Scientist: The target is a nuclease A inhibitor-like protein from Rotaria sp. Silwood1, possibly a single domain: MYQNMLEKNKDDDSLLLRLRQLTKDLWYISEADYPLEPVSFPTPLSNKRLIEFAQPQSPTGTRVERQDLTEFLRYYTSEDNAEALGDPALTRRFQALESFLKRELEHVYVYRVGDEPRIVVLALGTTKDGQRLVGFRTVSIET

The starting minibinder has 64 residues: RFKRTNPDGNPPSFVEIQVFAFNVLKEEGLEEAIREAIEALREAGFSRRGEEKMRRYLERAAAR

Backbone model:
Amino acid sequence: MYQNMLEKNKDDDSLLLRLRQLTKDLWYISEADYPLEPVSFPTPLSNKRLIEFAQPQSPTGTRVERQDLTEFLRYYTSEDNAEALGDPALTRRFQALESFLKRELEHVYVYRVGDEPRIVVLALGTTKDGQRLVGFRTVSIET
Amino acid sequence: RFKRTNPDGNPPSFVEIQVFAFNVLKEEGLEEAIREAIEALREAGFSRRGEEKMRRYLERAAAR
Repeated sequence: MYQNMLEKNKDDDSLLLRLRQLTKDLWYISEADYPLEPVSFPTPLSNKRLIEFAQPQSPTGTRVERQDLTEFLRYYTSEDNAEALGDPALTRRFQALESFLKRELEHVYVYRVGDEPRIVVLALGTTKDGQRLVGFRTVSIET
Repeated sequence: RFKRTNPDGNPPSFVEIQVFAFNVLKEEGLEEAIREAIEALREAGFSRRGEEKMRRYLERAAAR
């Protein structure tokens, strides 16, 4: 019974399944819009591993910058911006996503990997058991 | 007239400029919103593709 519950919970109720529901039809707005896609990677975290997660084959000197999740999402989660985003439901969706990440994960940050024109964005936190880095991936187009 | 409300040393994001431009659209109309948005995008270093995307966004928003 205990082992069966653990196996079912790993298969059916993973953080990635919940993140897929939370990120469905959400887009990051830059010079081109990119979807938010759930991701999971093994620990530990390092700039080298972030580069590998973001874009294998990147040079080892690829730029990595860190940003607070709240700051990254602030224009999406503010009710004042709902009309500018075109749909008030999107504001609530981003608020729910941010709340979920902060509740379920530890040390959540946004990592911007690479340089213009294409920056891979990884929002990642550590699972409470310490085994995985979980969150979402998107792309920012900046020239 | 673009002015950051929270200067943190990072260049403004595209969505930050989009929100600003939408507010200008509501207050001053489409021509002013496009002018202000393009100026902000150029100052921030965005490309002509970004300017065209913003113009289309503002035109659609004004038509609603």

Where do they meet?

Colleague: The binder's first helix lies against target Ile29, Tyr75 and Ala84, while a loop and its third helix face an acidic patch around target Glu31 and Asp33. All structures and binding outcomes here are computed, with no affinity measurements behind them.

Scientist: What happens with the binder substitutions valine 15 to isoleucine, glutamate 16 to aspartate and lysine 53 to arginine?

Colleague: Predicted binding is far weaker. Originally, binder Val15 and Glu16 meet target Tyr75, and Lys53 forms a salt bridge with target Asp33. Each substitution is conservative, yet the variant cannot be placed reliably, so the cause is unclear.

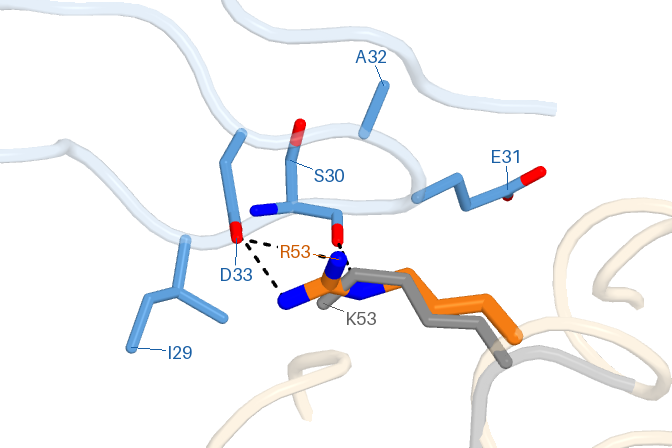
Lysine 53 to arginine near target Ser30, Glu31 and Asp33, with the old side chain gray, the new orange and target residues blue. Dashes in these pictures mark polar contacts in a single prediction; a bond that most other predictions lack is treated as absent in the text.

Scientist: And asparagine 6 to glutamine, phenylalanine 14 to serine and lysine 53 to glutamine?

Colleague: A large predicted loss, again without a trustworthy pose. Binder Asn6 only grazes the target, but Phe14 covers target Ile29, Ser30 and Glu31. Removing that ring along with the charge at 53 plausibly strips away two anchors.

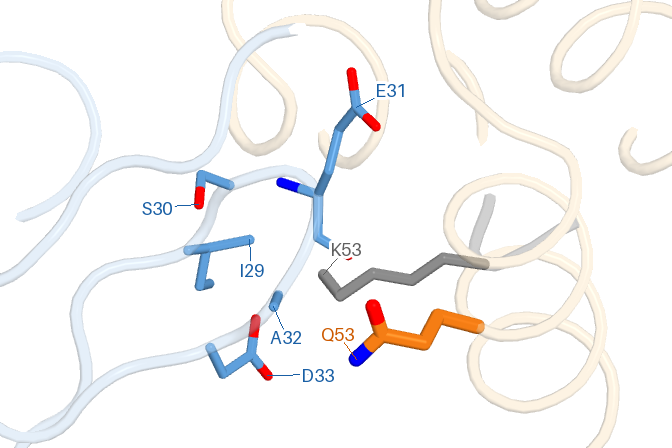
Lysine 53 to glutamine beside target Ser30, Glu31 and Asp33.

Scientist: What about glutamine 18 to methionine, phenylalanine 22 to tyrosine and phenylalanine 46 to tyrosine?

Colleague: The modelled interface improves, and all three carry forward. Binder Met18 settles against target Ile29, a hydrophobic partner that glutamine hardly reaches. Tyr22 stays on target Glu83 and Ala84, while Tyr46, in the loop, adds a backbone hydrogen bond to target Thr143. The credit cannot be divided.

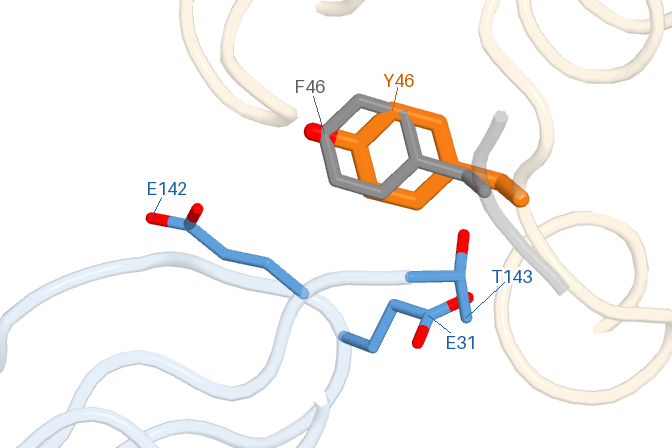
Phenylalanine 46 to tyrosine with target Glu31, Glu142 and Thr143.

Scientist: From there, phenylalanine 2 to arginine and phenylalanine 14 to tyrosine?

Colleague: Predicted binding is essentially unchanged, so neither is kept. Position 2 finds no lasting partner, and either ring at 14 covers the same target residues.

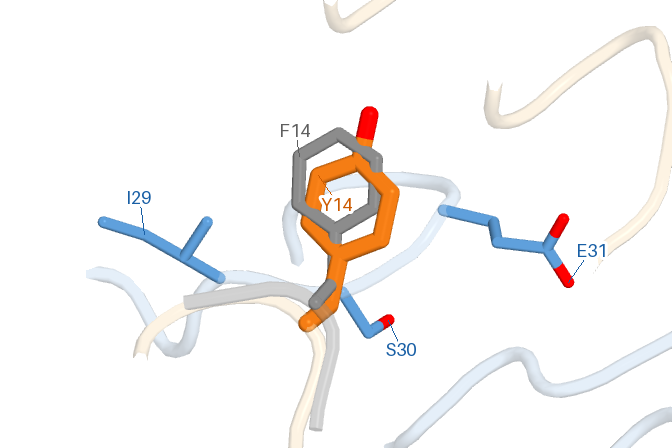
Phenylalanine 14 to tyrosine against target Ile29, Ser30 and Glu31.

Scientist: Valine 15 to alanine, methionine 18 to phenylalanine and valine 19 to alanine?

Colleague: The modelled interface deteriorates sharply. Along the first helix, position 15 loses target Tyr76, 19 loses target Asn81, and 18 shifts from target Ile29 to Ala84. Binder Glu16 also leaves target Tyr75. Shrinking two side chains while enlarging another may unseat the helix.

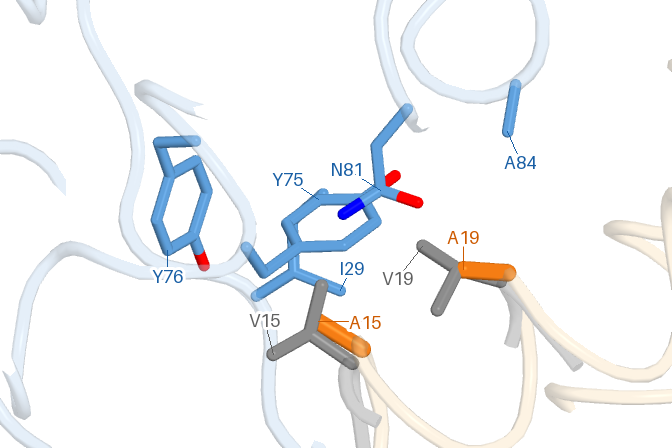
Valines 15 and 19 to alanine among target Ile29, Tyr75, Tyr76 and Asn81.

Scientist: How do glutamate 16 to lysine, serine 47 to threonine and arginine 49 to alanine fare?

Colleague: They underperform badly in silico. Binder Lys16 lacks glutamate's hydrogen bond to target Tyr75, and Thr47 keeps a side-chain bond to target Glu31 but loses the backbone one. Ala49 removes a positive charge near the acidic patch, which may also matter.

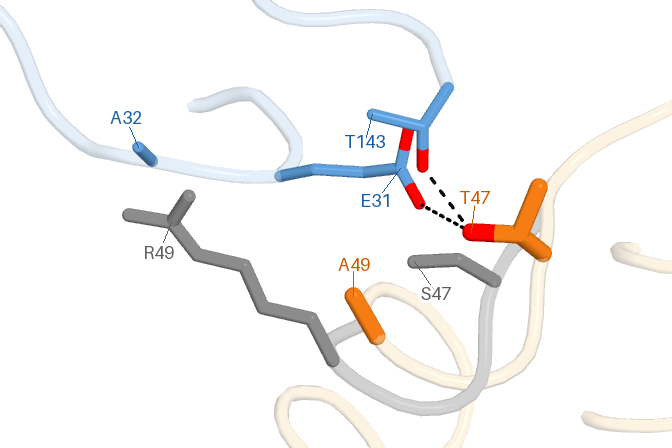
Serine 47 to threonine and arginine 49 to alanine near target Glu31 and Thr143.

Scientist: Tyrosine 22 to phenylalanine with glycine 50 to histidine?

Colleague: A predicted loss. His50, in the third helix, gains hydrogen bonds to the target backbone at Glu31 and Ile141, but binder Phe14 loses target Glu31 and Val15 loses target Ile29. Added bulk may displace the first helix, although the missing hydroxyl at 22 could contribute.

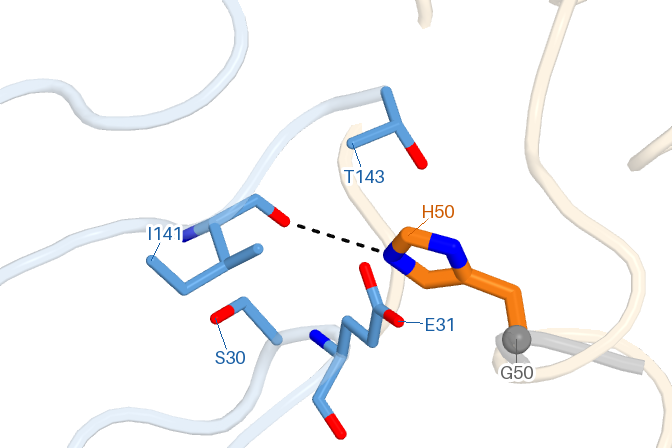
Glycine 50 to histidine beside target Glu31 and Ile141.

Scientist: Phenylalanine 14 to tyrosine, tyrosine 46 to leucine and tyrosine 57 to valine?

Colleague: That is predicted to destabilize the complex greatly. Binder Leu46 scarcely reaches target Glu31, and Val57 cannot supply tyrosine's hydrogen bond to the backbone of target Ala84. Tyr14 keeps its contacts, making the other two likelier causes.

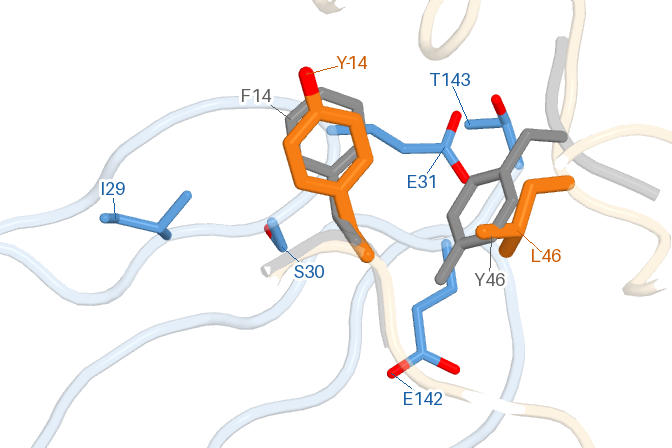
Phenylalanine 14 to tyrosine and tyrosine 46 to leucine around target Ile29, Glu31 and Thr143.

Scientist: What of valine 15 to isoleucine, glutamate 16 to aspartate and tyrosine 46 to aspartate?

Colleague: Predicted binding is weaker. Positions 15 and 16 retain their partners, whereas binder Asp46 disengages and neighbouring Ser47 loses its backbone bond to target Glu31. A short acid probably suits this acidic patch poorly.

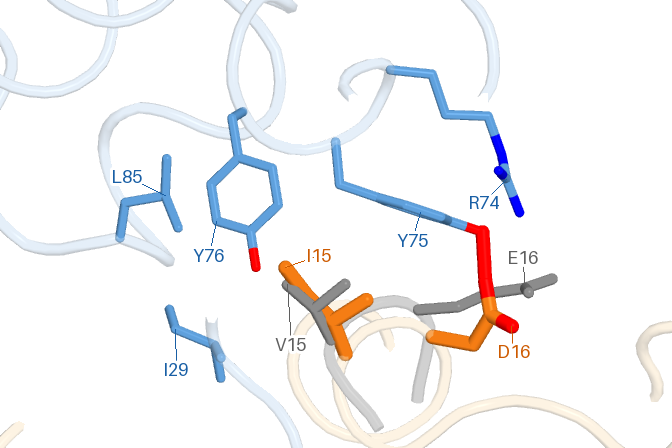
Valine 15 to isoleucine and glutamate 16 to aspartate near target Ile29, Tyr75 and Tyr76.

Scientist: Valine 19 to histidine, glycine 50 to histidine and lysine 53 to glutamine?

Colleague: The predicted loss is large. With no dependable placement, the reasons are inferences: histidines may crowd target Asn81 and Glu31, and neutral glutamine cannot form the salt bridge to target Asp33.

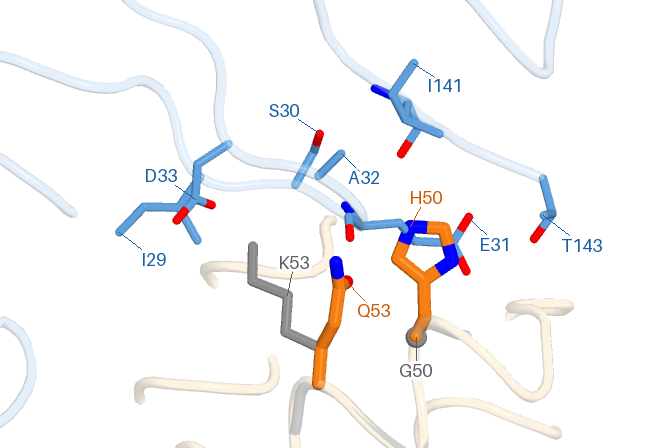
Lysine 53 to glutamine and glycine 50 to histidine, overlaid on the earlier pose near target Glu31 and Asp33.

Scientist: And glutamate 16 to aspartate, tyrosine 22 to phenylalanine and tyrosine 46 to glutamate?

Colleague: The modelled interface deteriorates severely. Binder Asp16 gains a salt bridge to target Arg74, but Glu46 sets a negative charge beside target Glu31, and binder Arg64 loses its bond to target Glu83. The repulsion and lost bond plausibly outweigh the new pairing.

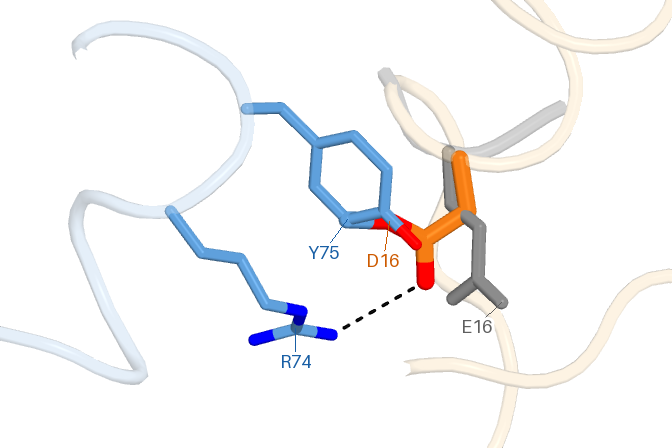
Glutamate 16 to aspartate with target Arg74 and Tyr75.

Scientist: Phenylalanine 2 to arginine, threonine 5 to arginine and proline 12 to lysine?

Colleague: These are predicted to stabilize the complex and join the best design so far. The binder's N-terminal loop now engages: Arg5 pairs with target Glu65, Lys3 meets target Glu142, and Asn10 meets target Gln67. Lys12 has no steady partner and Arg2 approaches like-charged target Arg63, so Arg5 is a likely contributor, though no variant isolates it.

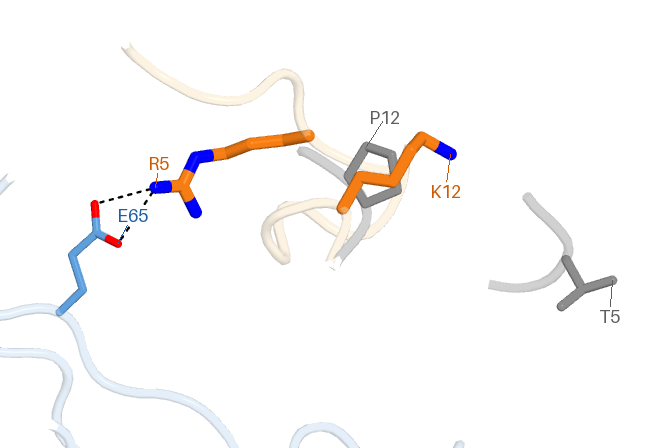
Threonine 5 to arginine and proline 12 to lysine with target Glu65, the old binder overlaid on the new pose.

Scientist: Asparagine 6 to glutamate, serine 13 to valine and glutamate 16 to glutamine?

Colleague: The prediction stays about level, and none is retained. Binder Val13 gains packing against target Tyr75 while Gln16 loses the hydrogen bond to it, perhaps an even trade. Position 6 remains unengaged.

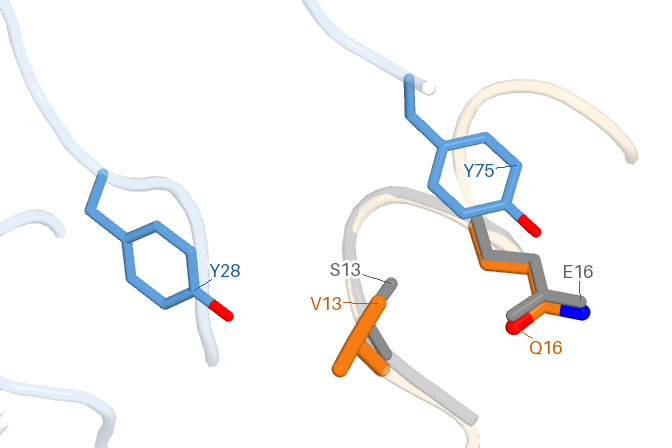
Serine 13 to valine and glutamate 16 to glutamine beside target Tyr28 and Tyr75.

Scientist: How about proline 11 to threonine, valine 19 to aspartate and lysine 26 to alanine?

Colleague: Predicted binding is much weaker, and the pose becomes uncertain. Beforehand, binder Pro11 rests on target Arg112, Val19 meets target Asn81, and Lys26 pairs with target Glu83. Pushing a charge into the interface while deleting a salt bridge could explain it.

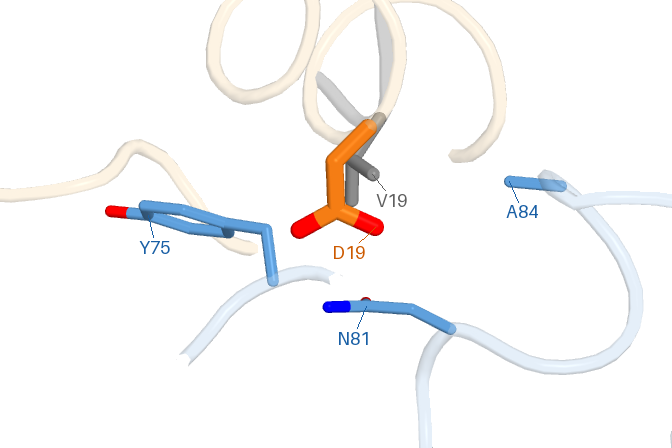
Valine 19 to aspartate, overlaid on the earlier pose near target Tyr75, Asn81 and Ala84.

Scientist: Asparagine 10 to leucine with tyrosine 22 to glutamine?

Colleague: This variant underperforms heavily in silico. Binder Gln22 still meets target Ala84 but gives up both packing and hydrogen bonding with target Glu83, while Leu10 leaves target Gln67. Either change may be responsible.

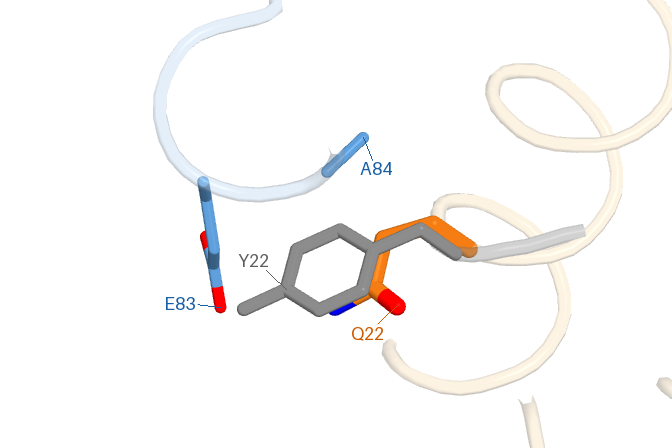
Tyrosine 22 to glutamine with target Glu83 and Ala84.

Scientist: Arginine 1 to glutamine and phenylalanine 14 to tyrosine?

Colleague: A predicted gain, and both are kept. The contacts don't explain it: position 1 still just brushes target Glu116, and Tyr14 covers the same residues as phenylalanine. Tyr14 also appears in an earlier neutral variant, so any benefit may depend on context.

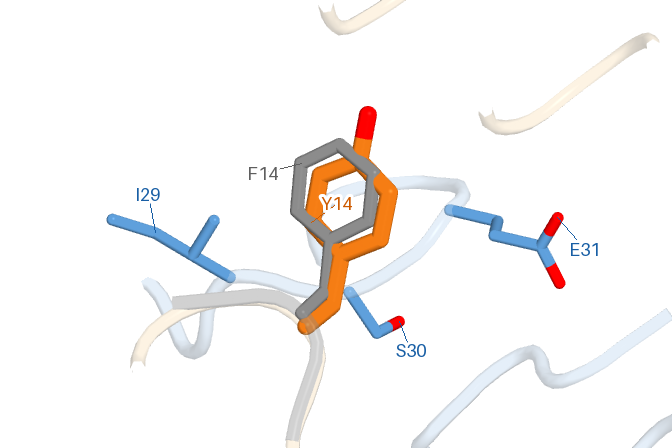
Phenylalanine 14 to tyrosine beside target Ile29, Ser30 and Glu31.

Scientist: Arginine 2 to asparagine, tyrosine 46 to histidine and glycine 50 to alanine?

Colleague: The modelled interface deteriorates. In the best design so far, Arg2 forms a salt bridge with target Asp115, which Asn2 loses. His46 hydrogen-bonds to target Glu31 but leaves target Glu142, and Ala50 replaces glycine's backbone bond to target Glu31 with packing. Several small costs may add up.

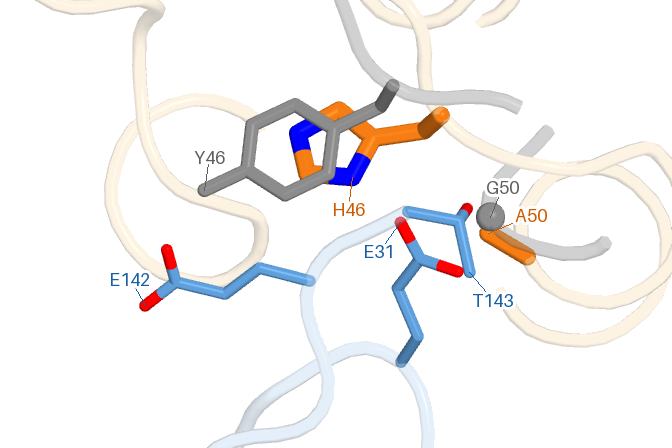
Tyrosine 46 to histidine and glycine 50 to alanine near target Glu31 and Glu142.

Scientist: Glutamine 1 to methionine, asparagine 10 to arginine and tyrosine 14 to phenylalanine?

Colleague: Predicted binding is weaker. Binder position 10 moves from target Glu71 to Gln67 and brings a positive charge near target Arg112, a possible repulsion. Met1 makes no lasting contact, and Phe14 keeps tyrosine's partners.

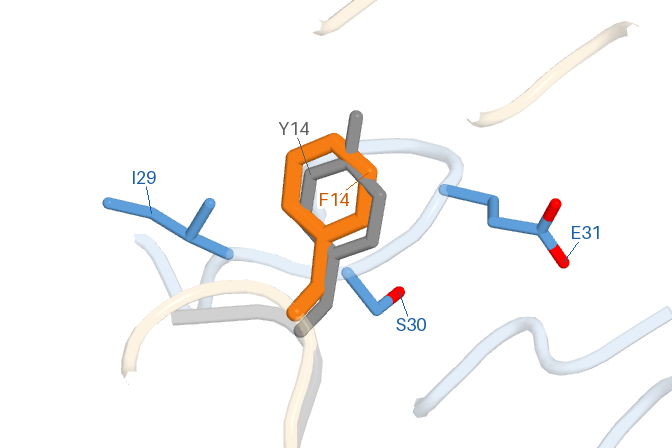
Tyrosine 14 to phenylalanine against target Ile29, Ser30 and Glu31.

Scientist: Which design is best overall?

Colleague: The one carrying Gln1, Arg2, Arg5, Lys12, Tyr14, Met18, Tyr22 and Tyr46. It far outperforms the start in silico, with a confidently modelled interface: QRKRRNPDGNPKSYVEIMVFAYNVLKEEGLEEAIREAIEALREAGYSRRGEEKMRRYLERAAAR

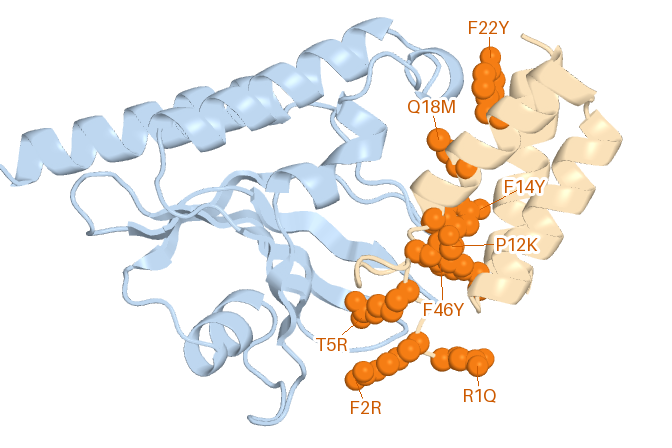
The whole final complex, target pale blue and binder pale orange, with side chains that differ from the start as orange spheres.

Scientist: So what does this target want from a binder?

Colleague: The predictions favor a first helix with an aromatic ring at 14, valines at 15 and 19 and methionine at 18, covering target Ile29, Tyr75 and their neighbours. Binder Glu16 and Tyr22 add hydrogen bonds to target Tyr75 and Glu83, respectively.

Around target Glu31 and Asp33, they favor binder Tyr46, small Ser47 and Gly50, and positive Lys53, with Tyr57 bonding to the backbone of target Ala84. Arginines at binder positions 2 and 5 extend the interface to target Asp115 and Glu65.

The substitutions come in groups, so individual assignments are tentative. Still, the predictions argue against acids at 46, bulk at 50, polar residues at 19, replacing Lys53, shrinking the helix's valines, and removing the rings at 14, 22 or 57.